Scientist: The target is a DUF1330 domain-containing protein from Sphingomonadales.
Target sequence: MPFLALSRSAASVAALCLTSSFVAMAQPAAAQGDPAPVTVELRKGEVLQVIAPEAREGGLEARRDYYRDVIPIAENYGFRRLGQLDVEQKVVGEFDPGAFIFFSWPSAANAQAFLDRPDLPEIRARRSDGWSELKIFDDLVEEDTTLILDPNKDYSIVVAWFDPANPGDYRRYLEGIEPAVEREGGRFIYKMRNPTLETNANAEVAPGQITFVEWADREGFARVQKTPEYLAHRSYFASGTTRFEFYWLGVTGRDR
Starting binder sequence: MEVLNIILKFLPGMSDKIIRDIAKKYLKKLGSEMSEEEMDKILSKMSTKQLKSFAKYLEEQLK

Backbone model:
């Protein structure tokens, strides 16, 4: 039985690590073995920008050129790279992003001033040479928050589109299962509660919420699904959403 | 999955229903306690690409 044929999938992660080489030059060298934890600091009033890039095959040079042209401009408006979580497994998804990358703008006004540059539309038109799909989610940071992304933990992301017929049901779902999530080794670490969505591909309606959960182990969610809290509240996920996406994530370079 | 891939190439509308049926079978093998109706409610929210990703994920969990 060739279950050892499960030794694949690392190639897609490695290819996507090349897309962020310009930001890696500022990181300290890690000791042999596991990478260092990643600290993401967010202050109230900043804009958190989460970018999910699906790299186009053969697009490496175009991605490097785009980063060379755009990043210095964005940095003049206070744009900062905070960290990332790599996609380790797609559970339910429309595309194959290699990572969810965290950036910040000092304010919505800074982000808008960048977007209002007359030269930016021409530059951004080139994104499709480097990425088959690039999704950019922005949300206002409502309170000071520090995330410690731990290479020994598993992370999940759920992107949820709310059903307008059942306002509040998705919140009822999350609140109802939270005690079981915590008991089974999970922790809600961040919720983007009103994100916007921009993409270089077909226009899409923005999701109602993006939720990141940290887990002591990847089997935690399977254990949650057997709890009384989950059984009592799972119907609110179904009634509260019209669409969703789900990925398992991990800190870049971790040994799994 | 060879049969699934062949069916998806020739009968796109039929392939969604087939993928959903396969996903439900896999969920039951993995010990899901969802009813058929609950499973259908969740699976009906998925696009063809999402159904393919979910079925592939479930198949990997069964290995």
């Amino acid at each position: 039985m060739p279950f050892l044929a499960l030794s694949r999938s690392a190639a897609s992660v490695a290819a996507l690590c090349l897309t962020s080489s310009f930001v890696a030059m500022a990181q300290p060298a890690a000791a042999q073995g596991d990478p260092a934890p990643v600290t993401v600091e967010l202050r109230k009033g900043e804009v958190l920008q989460v970018i999910a890039p699906e790299a186009r095959e053969g697009g490496l040079e175009a991605r490097r050129d785009y980063y060379r042209d755009v990043i210095p401009i964005a940095e003049n408006y206070g744009f900062r790279r905070l960290g990332q979580l790599d996609v380790e497994q797609k559970v339910v998804g429309e595309f194959d992003p290699g990572a969810f990358i965290f950036f910040s703008w000092p304010s919505a006004a800074n982000a808008q001033a960048f977007l209002d540059r007359p030269d930016l539309p021409e530059i951004r038109a080139r994104r499709s040479d480097g990425w088959s799909e690039l999704k950019i989610f922005d949300d206002l940071v409502e309170e000071d928050t520090t995330l410690i992304l731990d290479p020994n933990k598993d992370y999940s992301i759920v992107v949820a589109w709310f059903d307008p017929a059942n306002p509040g049901d998705y919140r009822r779902y999350l609140e109802g299962i939270e005690p079981a999530v915590e008991r089974e080794g999970g922790r809600f670490i961040y919720k983007m509660r009103n994100p916007t969505l921009e993409t270089n591909a077909n226009a899409e309606v923005a999701p109602g919420q993006i939720t990141f959960v940290e887990w002591a182990d990847r089997e935690g969610f399977a254990r949650v699904q057997k709890t009384p809290e989950y059984l009592a509240h799972r119907s609110y996920f179904a009634s509260g959403t019209t669409r969703f996406e789900f990925y398992w994530l991990g800190v870049t370079g971790r040994d799994r | 999955m060879e049969v699934l891939n062949i069916i998806l190439k020739f009968l796109p509308g039929m392939s969604d229903k087939i993928i959903r049926d396969i996903a439900k079978k896999y969920l039951k093998k993995l010990g899901s306690e969802m009813s058929e109706e609950e499973m259908d409610k969740i699976l009906s929210k998925m696009s063809t690409k999402q159904l393919k990703s979910f079925a592939k994920y479930l198949e990997e969990q069964l290995k």
The structures and the verdicts on binding discussed here all come from computation; no affinity has been measured.

Scientist: The first design makes one replacement in the binder's helix 4, E60K, which swaps a negative charge for a positive one. How does it compare with the starting binder?

Colleague: It is expected to be a weaker binder, so the starting sequence stays the parent. The contacts can't say why. Neither the parent nor this design settles into a reliable predicted placement on the target, so there is no trustworthy neighbor for E60 or for K60. The result stands without a structural explanation.

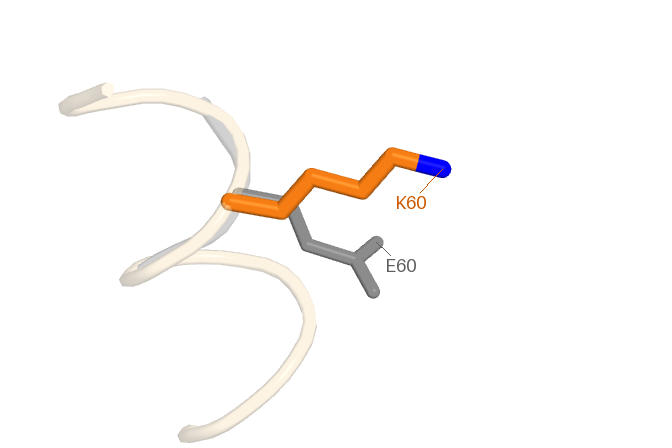
Close-up of E60K, with the old binder laid onto the new pose, the old side chain gray and the new one orange; the target's residues are blue in these views, but none is close enough to be drawn here. Throughout, dashed lines are the polar contacts of just the one model drawn; only those that persist from model to model count as bonds in the text.

Scientist: Next is M34D, in the loop between the binder's helices 2 and 3. A flexible, greasy side chain becomes a short acidic one. What happens?

Colleague: Computed binding goes up, and M34D becomes the new parent. M34 has no dependable contact to describe, because the earlier placement is unreliable. D34 rests against the target's R234, on a helix, and forms a salt bridge with it. The likely reason is charge: an acid can pair with that arginine, and methionine cannot.

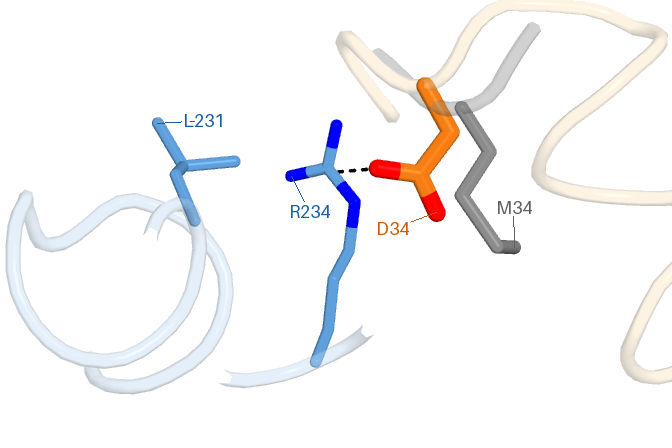
Close-up of M34D, with the target's L231 and R234 drawn.

Scientist: Now Q50S, near the start of helix 4. In the parent, the binder's Q50 lies against the target's V92, G93 and E94 and hydrogen-bonds to the backbone of the target's F244. Does a much smaller polar side chain help or hurt?

Colleague: The predicted effect is positive, and large, so Q50S is carried forward. S50 gives up Q50's contacts and keeps a hydrogen bond to the target's E94. The whole binder also shifts. The binder's K45 now packs on the target's F244, while D34 no longer lies against R234, though their salt bridge remains. Perhaps the smaller residue lets the binder settle differently over this edge, but that is an inference from the shift.

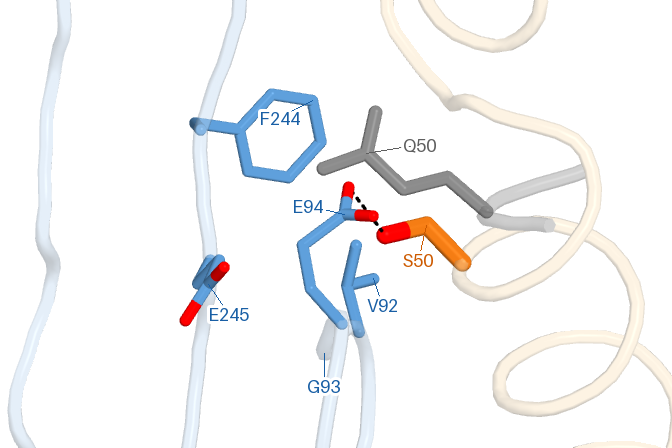
Close-up of Q50S, with the target's V92, G93, E94, F244 and E245 drawn.

Scientist: The next design has three replacements: L27A in helix 2, and S50E and F54L in helix 4. What do they do together?

Colleague: Together they are expected to reduce affinity greatly, and the parent stays. The reliable placement is lost, so the new side chains have no contacts worth reading. In the parent, S50 hydrogen-bonds to the target's E94. F54 packs on the target's V91 and V92, and its backbone hydrogen-bonds with the backbone of V91. L27 has no steady target contact. One plausible factor is that E50 puts a negative charge near the target's E94, but the three changes can't be separated.

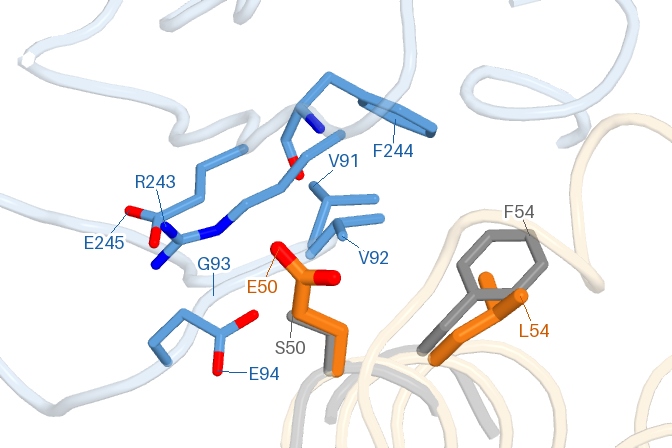
Close-up of F54L and S50E, with the variant laid onto the earlier design's pose and the target's V91, V92, G93, E94, R243, F244 and E245 drawn.

Scientist: What about L43I in helix 3 together with Y57W in helix 4? The binder's Y57 packs on the target's Q89 and V91, and tryptophan is a larger aromatic.

Colleague: This pair is expected to be a far weaker binder, so the parent is unchanged. W57 keeps Q89 and V91 and adds the target's F221 and F246, so the contact list at this position actually grows. Position 43 touches nothing steadily before or after. Elsewhere, the binder's K49 comes close to the target's K90, which has the same charge. That may cost something, but it hardly accounts for so large a drop, and neither replacement can be blamed alone.

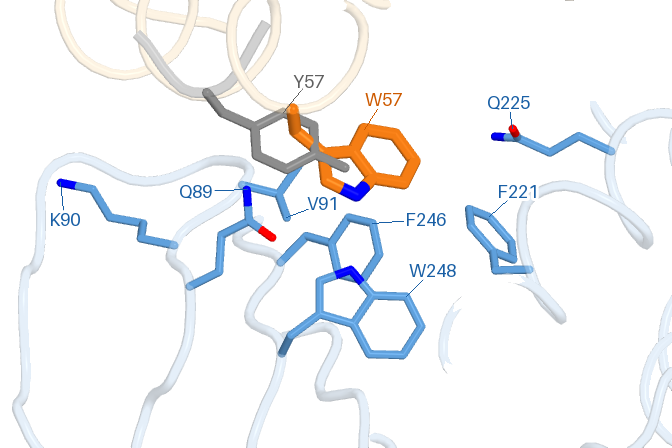
Close-up of Y57W, with the target's Q89, K90, V91, F221, Q225, F246 and W248 drawn.

Scientist: Then a triple: I19L in helix 2, D34E in the loop and Q61K near the end of helix 4. D34E keeps the acid but lengthens it. Does the set change anything?

Colleague: Computed binding stays about level, so the parent is kept. E34 holds the salt bridge with the target's R234 and also lies against it. K61 forms a new salt bridge with the target's E219, where Q61 only grazes Q89. Position 19 has no steady target contact in either version. An extra charge pair therefore brings no visible gain here, perhaps because it sits at the margin of the interface.

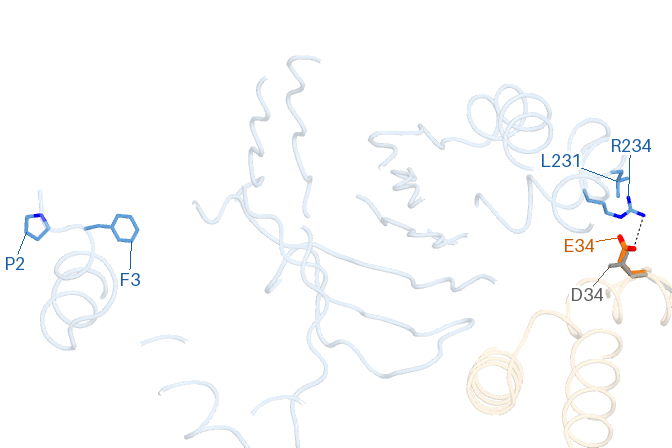
Close-up of D34E, with the target's P2, F3, L231 and R234 drawn.

Scientist: L30A comes next, at the end of helix 2. L30 has no steady target contact in this parent. Does trimming it matter?

Colleague: Hardly: the predicted effect is close to neutral, and the parent stays. A30 packs on the target's L6, in the loop near the target's N-terminus. That is a small nonpolar contact where there was none, and it doesn't move the prediction. With so little resting on L30 in this parent, a small change is unsurprising.

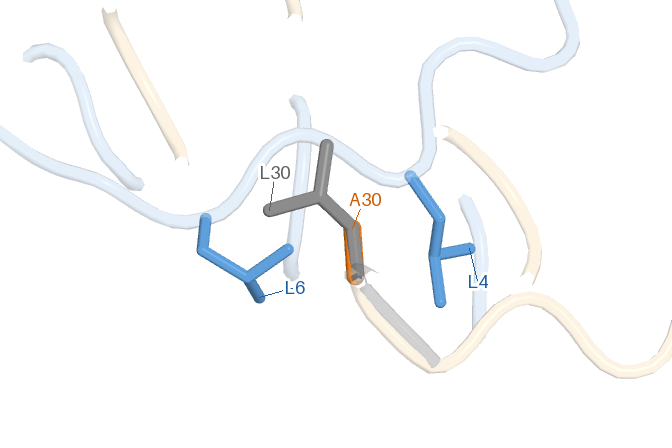
Close-up of L30A, with the target's L4 and L6 drawn.

Scientist: Position 60 returns with E60S, a small neutral side chain in place of the acid. What is the verdict this time?

Colleague: Affinity is expected to be about the same, and the parent remains. E60 just brushes the target's Q89, and so does S60. With such slight contact on either side of the change, the charge at this position seems to count for little in this comparison.

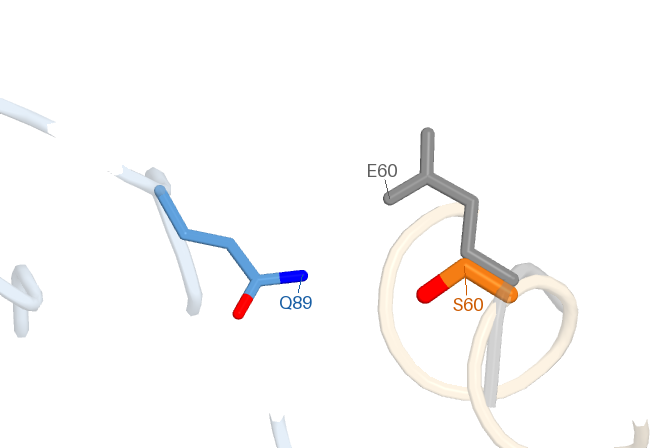
Close-up of E60S, with the target's Q89 drawn.

Scientist: Another triple: L27Y in helix 2, plus K49F and Q61I in helix 4. The binder's K49 packs on the target's E94. How does the set fare?

Colleague: Computed binding goes down sharply, and the parent stays. No reliable placement survives, so the new residues can't be given contacts. In the parent, L27 has no steady target contact and Q61 only skims the target's Q89, which leaves K49 with the clearest contact to lose. Phenylalanine has no charge to offer the acidic E94, and that may contribute, though the other two replacements could matter as well.

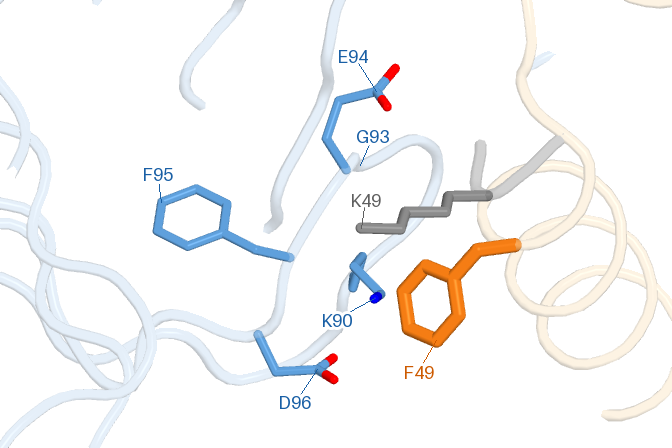
Close-up of K49F, with the variant laid onto the earlier design's pose and the target's K90, G93, E94, F95 and D96 drawn.

Scientist: Now a single replacement in helix 4, S53D. S53 packs on the target's K90, and its side chain hydrogen-bonds to the backbone of the target's V91 and G93. An acid could pair with K90. Does it pay off?

Colleague: No, it is expected to be a much weaker binder, and S53 stays in the parent. D53 does form a salt bridge with K90, but it also comes close to the target's D96, another negative charge. The hydrogen bonds from S53 to V91 and G93 are gone, the binder shifts, and F54 loses its backbone hydrogen bond with V91. The new charge pair probably doesn't repay what is lost along this strand.

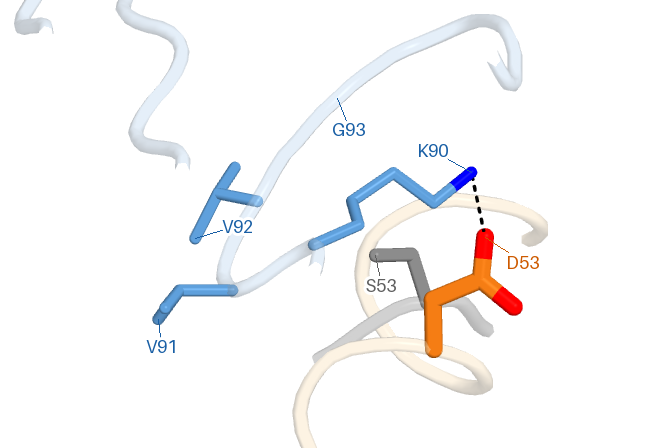
Close-up of S53D, with the target's K90, V91, V92 and G93 drawn.

Scientist: The next design combines G13T in helix 1, D34E in the loop and K41I in helix 3. What does the prediction say?

Colleague: It is expected to enhance affinity, and all three replacements are carried into the new parent. The contacts don't explain the gain. T13, like G13, has no steady target contact, and I41 grazes the target's A238 just as K41 does. E34 still packs on the target's R234, but the salt bridge is no longer seen. Since D34E also appears in the earlier triple that stays level, it can't be given the credit by itself.

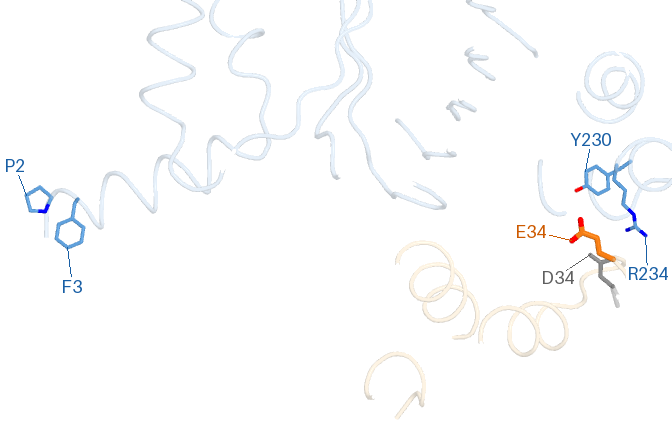
Close-up of D34E, with the target's P2, F3, Y230 and R234 drawn.

Scientist: On that parent, try I41V and K45R in helix 3 with Q61M in helix 4. K45R keeps the positive charge. Is that enough?

Colleague: Apparently not: the predicted effect is strongly negative, and the parent stands. K45 hydrogen-bonds to the backbone of the target's A238 and T241 and packs on A238, T241, T242 and F244. R45 keeps both hydrogen bonds but packs only on A238 and T242. V41 still grazes A238, and M61 loses the light touch on Q89. The bulkier arginine may fit less well in this spot, but the three changes come together.

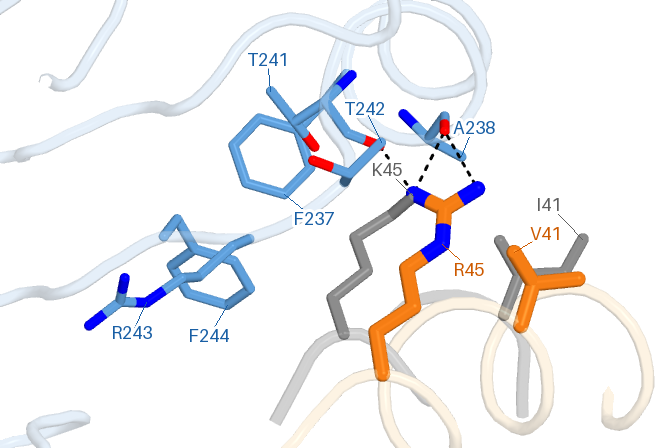
Close-up of K45R and I41V, with the target's F237, A238, T241, T242, R243 and F244 drawn.

Scientist: K49R makes a similar swap, lysine to arginine, but in helix 4 beside the target's E94. Does it behave the same way?

Colleague: Here computed binding barely changes, so K49 remains in the parent. R49 packs on E94 as K49 does, and adds salt bridges with the target's E94 and E133 and a hydrogen bond to the backbone of E94. The binder's E34 and M39 also pick up contact with the target's F3. Both versions put a positive charge beside an acid, which may be why the swap is tolerated, but the extra contacts bring no clear gain.

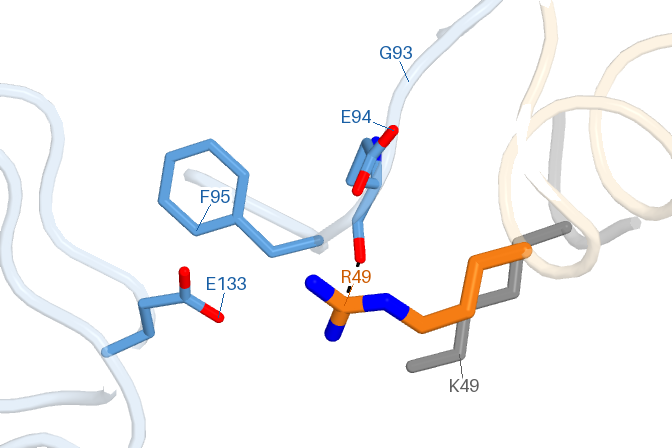
Close-up of K49R, with the target's G93, E94, F95 and E133 drawn.

Scientist: What if K45 becomes an aromatic, K45F, on its own?

Colleague: It is expected to reduce affinity greatly, and K45 is kept. The design no longer has a dependable placement, so F45 has no contacts to report. Phenylalanine's side chain can't make the hydrogen bonds that K45 makes to the backbone of the target's A238 and T241. Losing them is a likely part of the cost, and this time no other replacement clouds the picture.

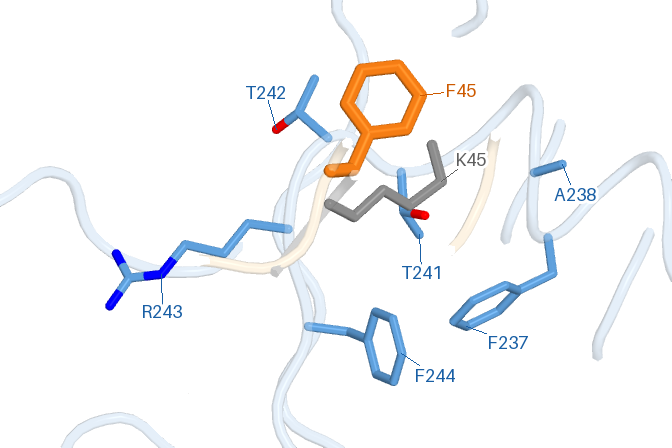
Close-up of K45F, with the variant laid onto the earlier design's pose and the target's F237, A238, T241, T242, R243 and F244 drawn.

Scientist: Now E59N and E60K together, both in helix 4. They remove two negative charges and add a positive one. Where does that lead?

Colleague: The pair is expected to be a stronger binder and becomes the new parent. Direct contacts say little about why. Position 59 has no steady target contact either way, and K60 only skims the target's Q89. Elsewhere, the binder's I42 gains packing on the target's M1, while S53 loses its hydrogen bond to the backbone of G93. E60K alone looks unfavorable in the starting binder, so its effect may depend on the background or on E59N.

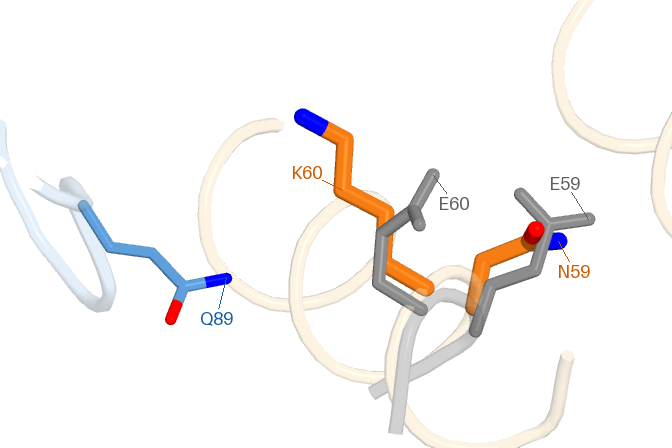
Close-up of E60K and E59N, with the old binder laid onto the new pose and the target's Q89 drawn.

Scientist: I42 now packs on the target's M1, F237, A238 and F244. Does I42L, another greasy residue of similar size, do as well from helix 3?

Colleague: Roughly as well: no clear change in affinity is predicted, and the parent keeps I42. L42 packs only on F244, and the binder's K45 loses its packing on T241. Fewer contacts might suggest a loss, yet none shows. Keeping a nonpolar side chain of similar size may be what matters most here.

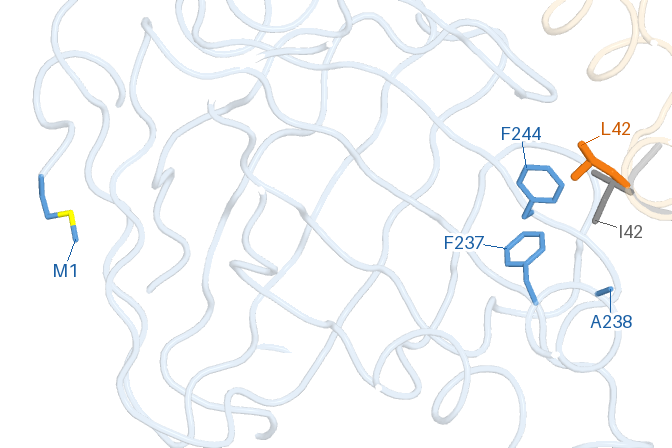
Close-up of I42L, with the target's M1, F237, A238 and F244 drawn.

Scientist: L30A again, this time in a parent where L30 packs on the target's A11. Same answer as before?

Colleague: Not this time. Computed binding goes down, and L30 stays. A30 has no steady target contact, and I42 loses its packing on M1, although S53 regains a hydrogen bond to the backbone of G93. Alanine is probably too small to replace leucine's nonpolar contact. In the earlier parent L30 had no such contact to lose, which fits the different result.

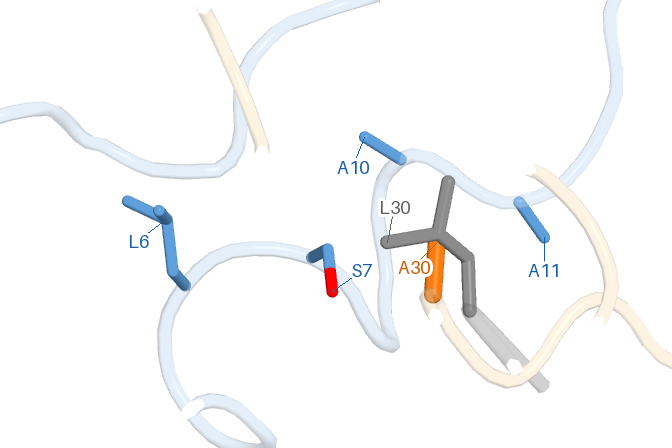
Close-up of L30A, with the target's L6, S7, A10 and A11 drawn.

Scientist: And K49L with S53W, both in helix 4?

Colleague: The two together are expected to bind far more weakly, so the parent holds. The reliable placement disappears again. In the parent, K49 packs on the target's E94, while S53 packs on K90 and hydrogen-bonds to the backbone of V91. Leucine brings no charge to E94, and tryptophan is far bulkier than serine, so either could be at fault; this design can't say which.

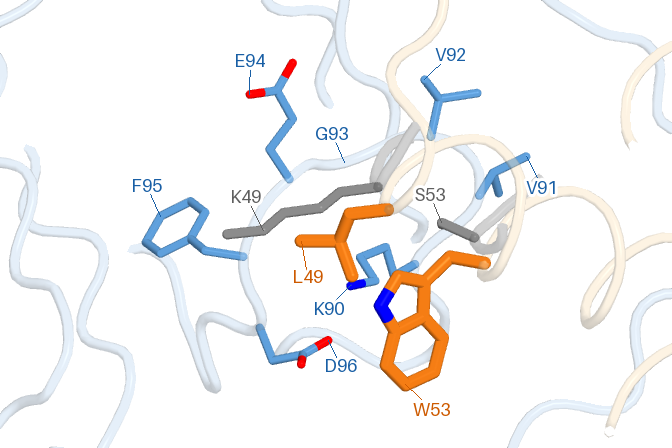
Close-up of S53W and K49L, with the variant laid onto the earlier design's pose and the target's K90, V91, V92, G93, E94, F95 and D96 drawn.

Scientist: Which design is best overall, then?

Colleague: The parent carrying M34E, Q50S, G13T, K41I, E59N and E60K. It is expected to bind far more strongly than the starting binder, and its predicted placement is now a confident one.
Final binder sequence: MEVLNIILKFLPTMSDKIIRDIAKKYLKKLGSEESEEEMDIILSKMSTKSLKSFAKYLNKQLK

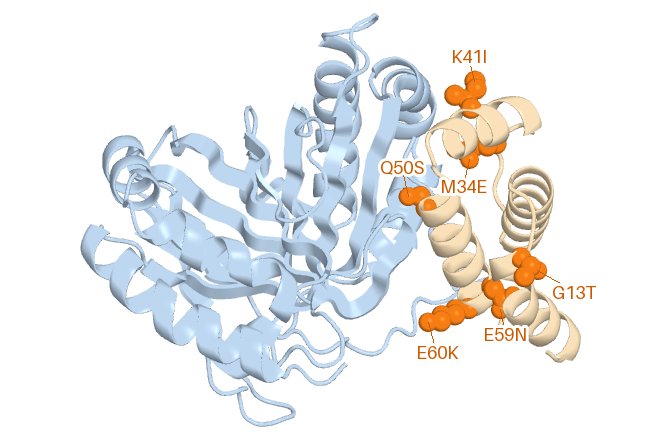
The whole final complex, with the target pale blue, the binder pale orange and the side chains that differ from the start shown as orange spheres.

Scientist: So what does this target want from a binder?

Colleague: The predictions favor a helix 4 that runs along the target's strand from Q89 to V92 and the loop at G93 and E94. F54 and Y57 supply aromatic packing there, and the designs that alter them do badly, though always with other changes present. Position 53 favors a small polar residue that can hydrogen-bond to the strand's backbone; aspartate alone is costly. Position 50 also favors small and polar, since serine beats glutamine, even though S50 has no steady contact in the final design. Position 49 favors a positive charge beside E94: lysine and arginine come out level, while both designs with a greasy residue there fail, each alongside other replacements.

Scientist: And the other side of the interface?

Colleague: There, K45 looks central. It reaches the backbone of A238 and T241 and packs by F244; phenylalanine alone is very costly, and arginine does badly in company. Position 42 favors a nonpolar residue, isoleucine or leucine, and L30 is worth keeping once it packs on A11. Near R234, the predictions favor an acid at position 34, with E38 adding a salt bridge in the final design. What to avoid is bulk or negative charge where helix 4 meets the strand, and trust in new contacts alone, since W57 and D53 both gain some in designs predicted to be much weaker. The gains that came with G13T, K41I, E59N and E60K remain unexplained by contacts, so they are better treated as combinations than as rules.